# An antibody Fv on the helices and strands of a DUF721 protein

The surface covered by this antibody combined a helical face, bearing hydrophobic and charged side chains, with neighboring strands and loops. It belonged to a DUF721 domain-containing protein from Candidatus Doudnabacteria, and the sequence shown may be only one domain of that protein.

Target: MESLKNLLKQKKKGRGLNRPLQIYELFGVWNDRAKSYFGGKNIRCHPKFLRGKTLYVQVQGAALASELQLRHADLVKKINDHFGKKMVERIVFKL

Starting Fv: VH: QVQLVQSGAEVKKPGASVKVSCKVSGYDFDDYIMHWVRQAPGKGLEWMGGFILGDDKAIYAQKFQGRVTMTEDTSTDTAYMELSSLRSEDTAVYYCATINFDERSLFGLGPWGQGTLVTVSS VL: QSVVTQPPSVSAAPGQKVTISCSGSSSDIDGYSVSWYQQLPGTAPKLLIYDDDERPSGIPDRFSGSKSGTSATLGITGLQTGDEADYYCGTDPFNRPPRVFGGGTKLTVL

Modelled complex:
């Protein structure tokens, strides 16, 4: 993927990618990384918002929420590796 | 507010190409992600393709792969959609639309251009 | 396959409430944001609801959205004759193609 740095050069906007644009990509990355634990298929969860560095994810079903919670540290790492920075510190799974 | 103004209606013969323009104007518009959607008379909305954040190239719906090209000219803030090898089934209104970005909102197509009617007739 | 289904039409009297459904598979709806669009006769679509249940600035709160499982719902209360339009649901795959639209629902206000 073309880096966020290169996108900023093309758009000529000051200090960084817009927070809404960063969140837009974050939600795509969330889906990509969460799917990887389930054979690449969509699961009943939906990223809702990022408040500070806490990503809130709505999840249908306690079993899925527990499974995702067990992978919390790995998901945070995979997301932050994509951005090359600490984009997310914590994920909250809400029923 | 961002405004999208499209080029005027066109009449084409089968086998020709059409290039529709979409000029973006608005206060402090620097980050947009353009998509193109068409609507045949009496039919629903059909996504044709659009740009992906972090990529300079557009991604096209499989139905149009090989016939559509989407480009942007940042010096004039104008996006283009070109559809080749036109058939009568390509008669439609063609819309440009951007991804909606505001402080709290993400992820919908808006605003939209006014639409460009392309009529393909023999 | 990637098909999102809406009823072809709904109707209700002025002042009443109507709901419009948008149904698909888990691959079409569960992981993605749902948006709703209003298309008045002879005009371009207008974004009405995004991210399942959020309203853009300028959309009155009598328009509402919800999503549960593989189904999303647009609700319109206090119906006005000016609400007579075609309504489309659409998916937003968060910067990942493709986008999918429902077939549309014609709302008639009688």

Nothing here was measured: the structures were computed, and every effect on binding is a model's presumably reasonable guess. Antibody residues carry HC or LC for the heavy or light chain and are numbered sequentially along each chain, while residues without a prefix belong to the target. Each round was compared with the best design so far, called the working design.

## The helical face and the CDR3 loops

Round 1 changed HC Asp31 to Ser and HC Phe101 to Trp, and predicted binding was about the same. HC Ser31 rested on Leu21 as the aspartate had. The larger ring at HC 101 stayed on Pro20 but traded Tyr24 for Leu21, apparently an even exchange of hydrophobic contacts. The starting Fv remained the working design.

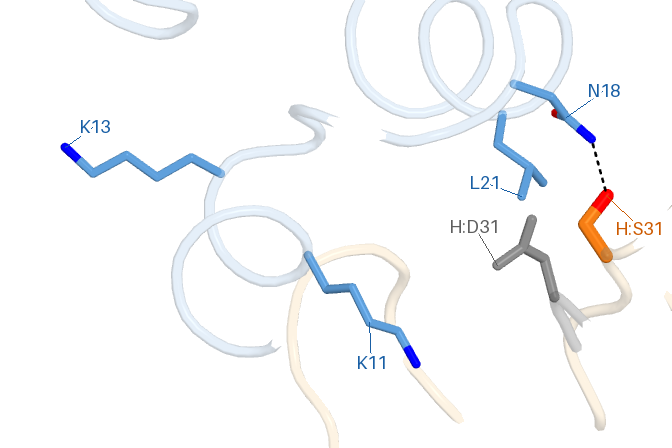
HC Asp31 to Ser near Lys13, Asn18 and Leu21, with the old side chain gray, the new one orange and target residues blue. In every panel, a dashed line is a polar contact in that particular model; some don't hold up in repeat predictions, and the text doesn't count them.

In round 2, LC Ser27 to Asp and LC Phe94 to Thr were predicted to weaken binding. The backbone of LC Ser27 had hydrogen-bonded to Asn42, and LC Phe94 had lain against Phe27, His46 and Pro47. The variant could not be placed reliably, but a small, polar threonine would probably cover that patch poorly. Both changes were dropped.

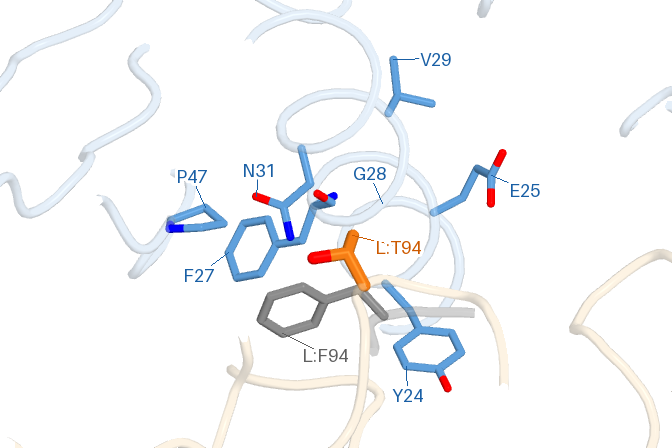
LC Phe94 to Thr, overlaid on the earlier pose, with Tyr24, Phe27 and Pro47.

Round 3 combined HC Arg104 to Glu, HC Leu106 to Ile and LC Asp30 to Gly, and the result was predicted to bind better. HC Arg104 had lacked a stable partner. In a shifted pose, the glutamate formed a salt bridge with Arg51 and a backbone-to-backbone hydrogen bond with Leu50, plausibly because an acid suited this basic strand. HC Ile106 lay on Tyr24 and Phe27, where the leucine had met Pro20. LC Gly30 gave up a salt bridge with Arg44 but hydrogen-bonded to Gln60 through its backbone. The changes could not be credited separately, and all three entered the working design.

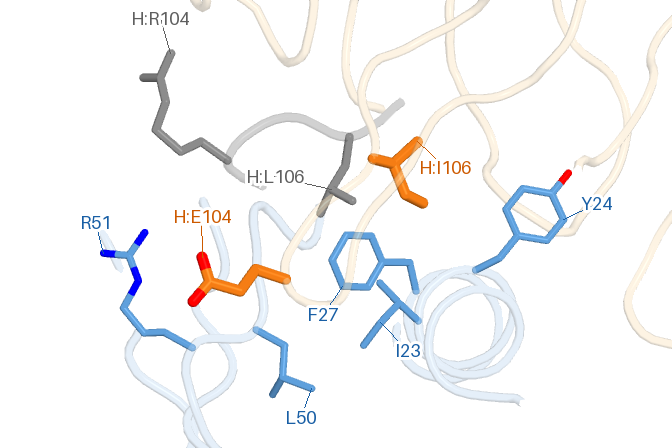
HC Arg104 to Glu and HC Leu106 to Ile, with the old binder overlaid on the new pose, beside Tyr24, Phe27, Leu50 and Arg51.

## The strands and the adjoining aromatic patch

Predicted binding was far weaker in round 4, with HC Ser105 to Met and LC Phe94 to Leu. HC Ser105 had sat against Phe49, while LC Phe94 had contacted Phe27 and Pro47 and made a backbone hydrogen bond to Tyr24. No dependable pose emerged, so crowding by methionine and loss of the flat ring were only possible explanations. Neither change was kept.

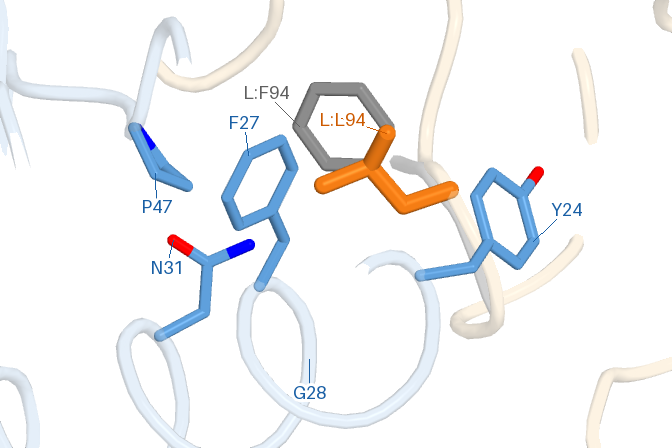
LC Phe94 to Leu beside Tyr24, Phe27 and Pro47.

Round 5 changed HC Phe101 to Trp, LC Gly31 to Asn and LC Asp52 to Asn. It underperformed badly in silico and was discarded, its placement uncertain. HC Phe101 had covered Pro20 and Leu21, LC Gly31 had grazed the stretch from Ile43 to His46, and LC Asp52 had hydrogen-bonded to His46. The same tryptophan had been tolerated in round 1, which cast suspicion on the light chain, although the pose had moved since then.

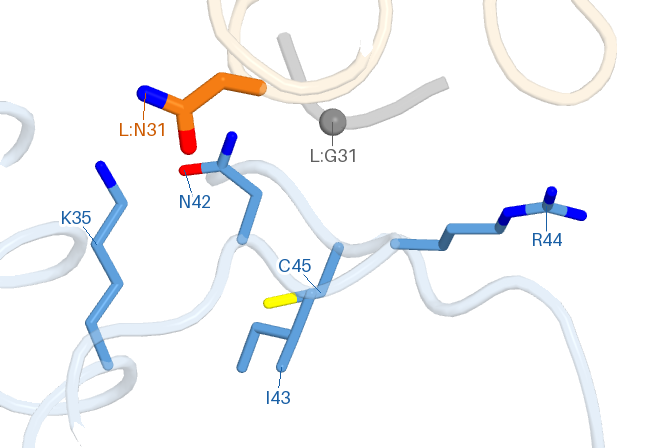
LC Gly31 to Asn near Lys35, Asn42, Ile43, Arg44 and Cys45.

HC Glu103 to Gln and LC Asp52 to Leu, in round 6, were predicted to bind worse. HC Glu103 had lain along Arg19 and bonded to it through the backbone, whereas glutamine only brushed Arg51. LC Leu52, unable to hydrogen-bond through its side chain, left His46 for Gln58. The pose shifted, taking HC Ile33 and HC Ile99 off Tyr24. New contacts elsewhere apparently did not compensate, and the working design stood.

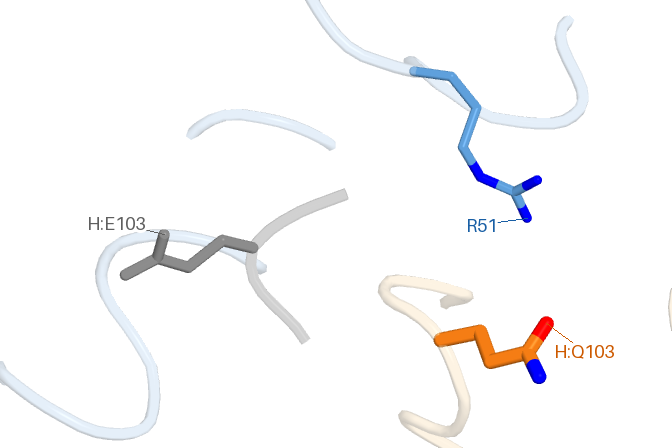
HC Glu103 to Gln near Arg51, with the old binder overlaid on the new pose.

Round 7 introduced HC Glu104 to Trp and HC Ser105 to Phe, and predicted binding weakened. The phenylalanine kept Phe49 and reached Ile23, but the tryptophan found no lasting partner in place of Leu50 and Arg51. As the pose moved, HC Ile106 also left Tyr24 and Phe27. Extra hydrophobic bulk seemed a poor substitute for charge and backbone pairing, and the pair was rejected.

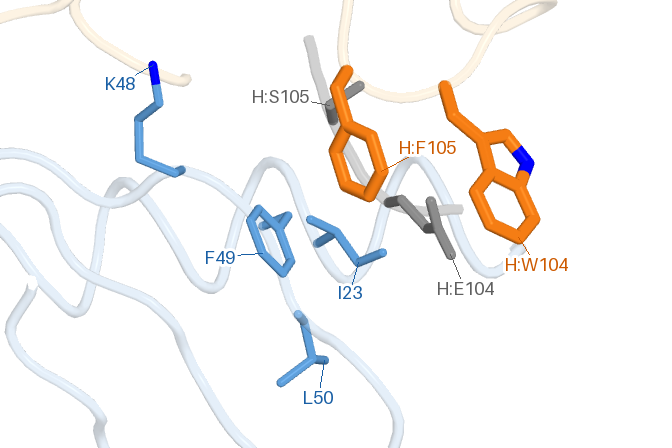
HC Glu104 to Trp and HC Ser105 to Phe, with the old binder overlaid on the new pose, near Ile23, Lys48, Phe49 and Leu50.

## CDR-H2, CDR-L1 and the neighboring loops

In round 8, HC Phe51 to Leu, HC Asp55 to Thr and LC Gly31 to Arg together underperformed in silico. HC 51 lost its faint contact with Tyr24, and HC 55, previously unengaged, just reached Leu7. LC Arg31 hydrogen-bonded to Asn42 but brought its positive charge close to Lys35. That likely repulsion, along with lost light-chain contacts to Asn42 and Arg44 nearby, may have explained the decline. None was retained.

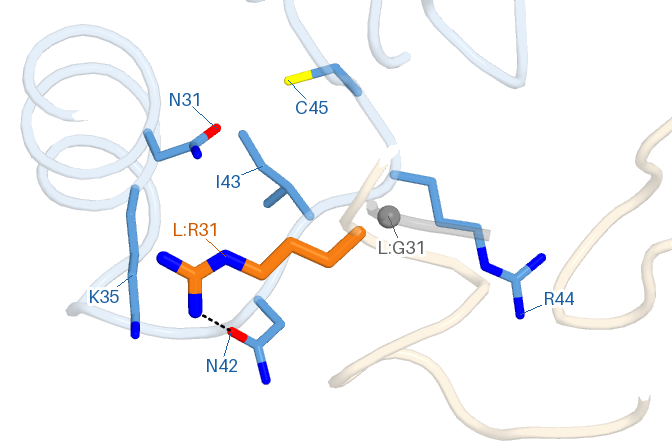
LC Gly31 to Arg among Asn31, Lys35, Asn42 and Arg44.

Round 9 paired LC Ser33 to Asn with LC Phe94 to Tyr, which was predicted to weaken binding. LC Ser33 had nestled against His46, and LC Phe94 against Phe27 and Pro47. Both replacements were larger and may have crowded this area, though there was no trustworthy pose in which to check. The working design stayed as it was.

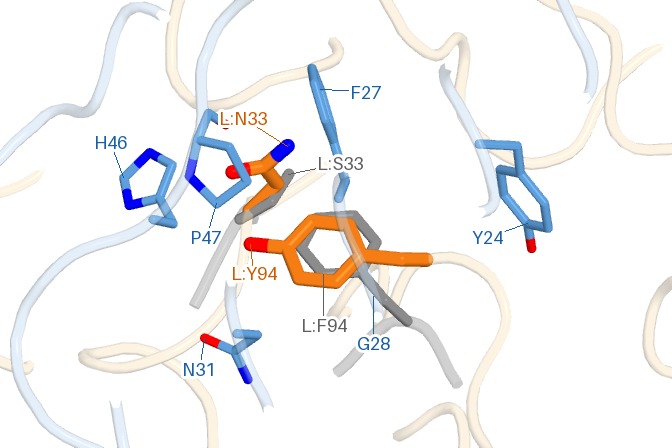
LC Phe94 to Tyr and LC Ser33 to Asn near Phe27, His46 and Pro47.

HC Phe51 to Met and HC Asp102 to Tyr left predicted binding essentially unchanged in round 10. The old residues had only skimmed the target, HC Phe51 at Tyr24 and HC Asp102 at Pro20 and Ile23, and neither replacement made a persistent contact. In a shifted pose, HC Glu104 lost its backbone bond to Leu50, while HC Phe101 and LC Phe94 gained packing on Tyr24. These effects may have cancelled, and the changes were not adopted.

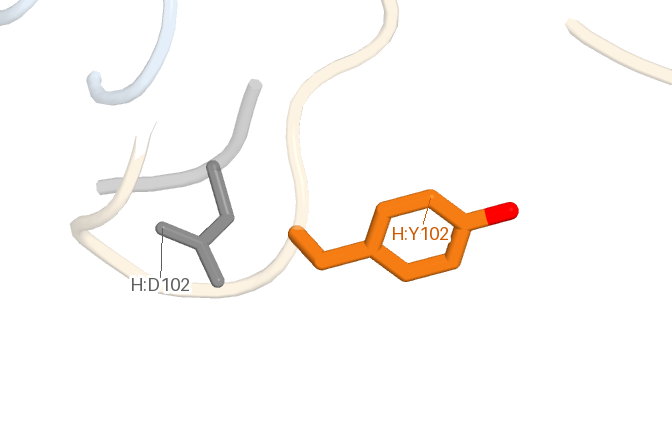
HC Asp102 to Tyr, with no target residue near enough to be drawn.

Round 11 changed HC Glu104 to Pro, LC Phe94 to Tyr and LC Arg96 to Tyr, and predicted binding fell sharply. No convincing pose was found, so the reasons were chemical inferences. Proline had neither a charge for Arg51 nor a backbone NH to offer the strand. LC Tyr96 could not reproduce the arginine's salt bridges with Glu25 and Asp32, and LC Tyr94 added a hydroxyl at the Phe27 patch. All three were abandoned.

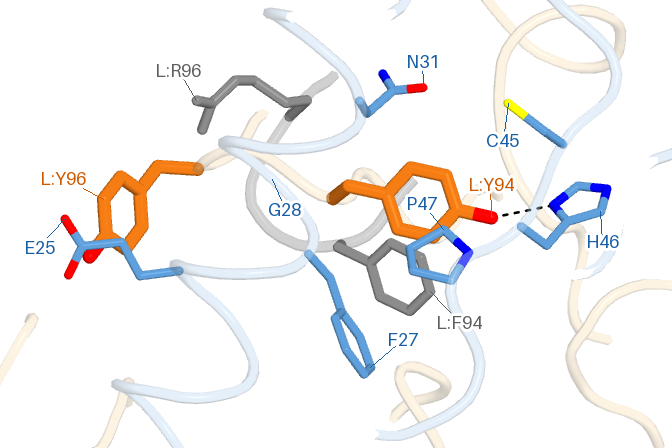
LC Phe94 to Tyr and LC Arg96 to Tyr near Glu25, Phe27, Gly28 and Pro47.

With HC Ile33 to Leu and HC Ser105 to Asp, round 12 was predicted to bind much worse. HC Ile33 had pressed on Tyr24 and HC Ser105 on Phe49, and the variant's position was unresolved. Leucine's different branching might have fitted poorly. At HC 105, methionine, phenylalanine and aspartate were all larger than serine, hinting at limited room, though none was tested alone. The working design held.

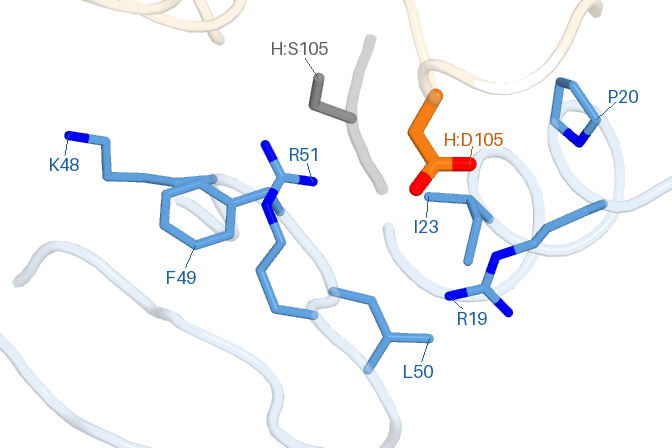
HC Ser105 to Asp near Ile23, Lys48, Phe49 and Arg51.

With HC Leu53 to Val and HC Asp55 to Tyr, round 13 outperformed the working design in silico. The shorter valine lost the leucine's contact with Leu21, and the tyrosine only glanced off Leu17, where aspartate had made no regular contact. LC Asp51 also lost a backbone hydrogen bond to Lys48. These contacts did not explain the gain. Both changes were carried forward.

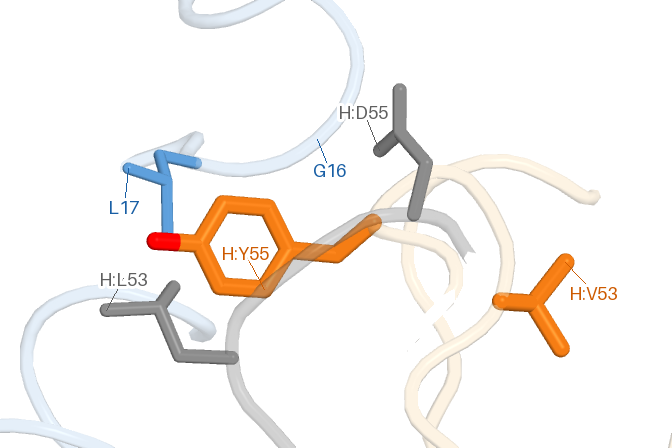
HC Leu53 to Val and HC Asp55 to Tyr, with the old binder overlaid on the new pose, near Gly16 and Leu17.

## Around Tyr24 and the Asn42 loop

Round 14 brought HC Ile33 to Val, LC Pro93 to Lys and LC Phe94 to Ile, and predicted binding was weaker. HC Val33 kept Tyr24 but no longer reached Leu21. LC Ile94 kept Phe27 and exchanged Pro47 for Tyr24, while LC 93 remained in marginal contact with Asn31. The smaller side chains at HC 33 and LC 94 probably covered less hydrophobic surface. The variant was set aside.

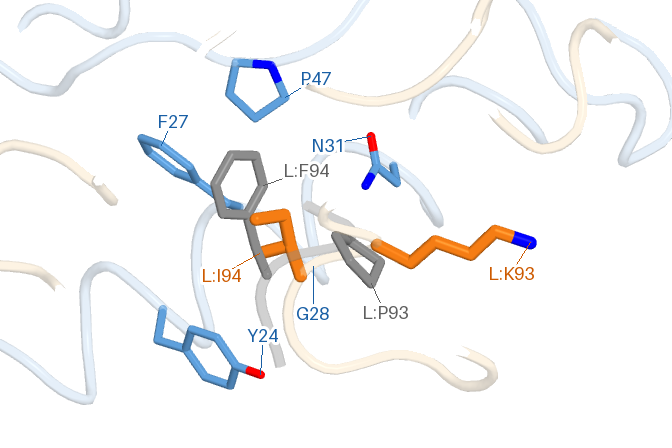
LC Phe94 to Ile and LC Pro93 to Lys with Tyr24, Phe27, Asn31 and Pro47.

In round 15, HC Ile99 to Trp and HC Glu103 to Leu were predicted to weaken binding. Tryptophan added Pro20 and Leu21 to the existing Tyr24 contact, but leucine lost the glutamate's hold on Arg19. The pose shifted, HC Phe101 left Pro20, and HC Glu104 lost its bonds to Leu50 and Arg51. Broader packing at one position apparently failed to make up for this, and neither change survived.

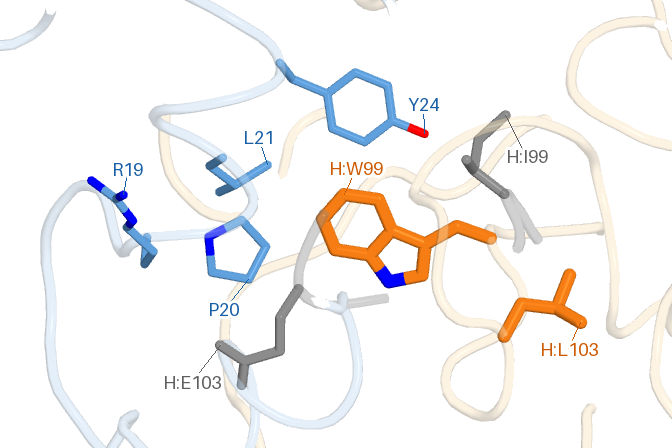
HC Ile99 to Trp and HC Glu103 to Leu beside Arg19, Pro20, Leu21 and Tyr24.

LC Ser26 to Asn and LC Asn95 to Ser, in round 16, were predicted to strengthen binding. LC Asn26 preserved the hydrogen bond to Arg44 and also lay against Asn42. LC Ser95 kept the Tyr24 packing and Glu25 hydrogen bond, and added a bond to the backbone of Tyr24, perhaps because a shorter side chain fitted closer to the helix. LC Arg96 gained Val29 and the heavy chain reached Lys9 and Lys13, although hydrogen bonds from HC Ser105 to Lys48 and LC Gly30 to Gln60 disappeared. The pair joined the working design.

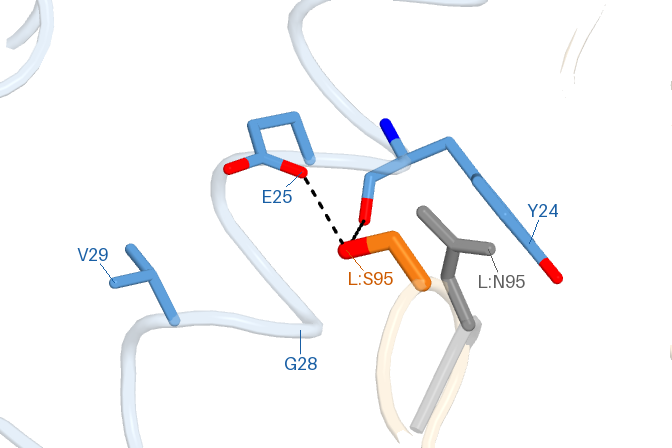
LC Asn95 to Ser with Tyr24, Glu25, Gly28 and Val29.

Round 17 combined HC Ile33 to Val, LC Asn26 to Ser and LC Tyr32 to Arg, and predicted binding was much weaker. Valine again lost Leu21, and serine kept Arg44 but lost Asn42. LC Arg32 gave up the tyrosine's packing on Asn31 and scarcely met His46. The pose also moved, separating HC His35 and HC Ile52 from Tyr24. The losses probably added up, and the changes were discarded.

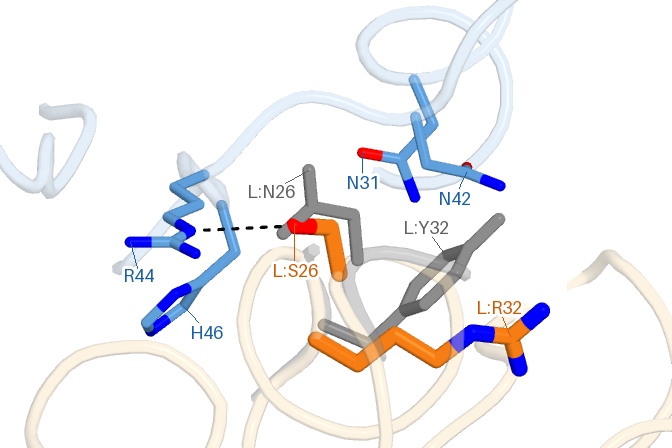
LC Asn26 to Ser and LC Tyr32 to Arg near Asn31, Asn42, Arg44 and His46.

In round 18, LC Asn26 to Ser with LC Phe94 to Tyr underperformed in silico. Serine again lost Asn42. LC Tyr94 stayed on Phe27, contacted Pro47 and hydrogen-bonded to its backbone, but no longer packed against Tyr24. HC Asp30 also left Lys13. The added hydrogen bond seemingly did not repay the lost packing, and neither change was kept.

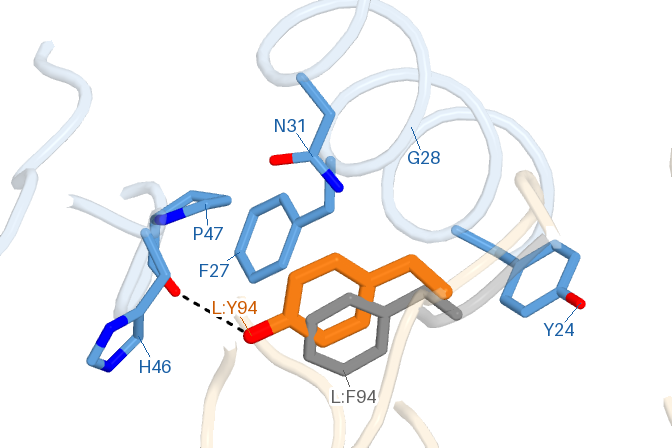
LC Phe94 to Tyr among Tyr24, Phe27, His46 and Pro47.

## The interface as a whole

The best design came from round 16. It carried HC Val53, HC Tyr55, HC Glu104, HC Ile106, LC Asn26, LC Gly30 and LC Ser95. Its interface was modelled with confidence, and it was predicted to bind far better than the starting Fv.

Final Fv: VH: QVQLVQSGAEVKKPGASVKVSCKVSGYDFDDYIMHWVRQAPGKGLEWMGGFIVGYDKAIYAQKFQGRVTMTEDTSTDTAYMELSSLRSEDTAVYYCATINFDEESIFGLGPWGQGTLVTVSS VL: QSVVTQPPSVSAAPGQKVTISCSGSNSDIGGYSVSWYQQLPGTAPKLLIYDDDERPSGIPDRFSGSKSGTSATLGITGLQTGDEADYYCGTDPFSRPPRVFGGGTKLTVL

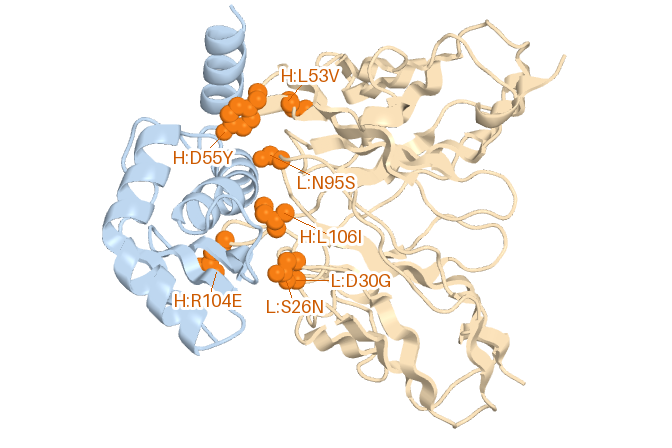
The whole final complex, with the target pale blue, the binder pale orange and side chains that differ from the start as orange spheres.

Because changes always came in groups, preferences at single positions remained inferences. The predictions favored a hydrophobic center on Tyr24, extending to Pro20, Leu21, Ile23 and Phe27, covered by isoleucines at HC 33, 99 and 106 and phenylalanines at HC 101 and LC 94. Around it they favored complementary charges: HC Glu104 against Arg51 with backbone pairing to Leu50, LC Asp51 against Lys48, and LC Arg96 between Glu25 and Asp32. They also favored HC Glu103 beside Arg19, small serines at HC 105 and LC 95, and an asparagine at LC 26 reaching Asn42 and Arg44.

The predictions argued against replacing LC Phe94 or HC Ile33, even with similar residues, enlarging HC Ser105 or LC Gly31, placing positive charge beside Lys35, and trading the CDR-H3 glutamates for hydrophobic bulk.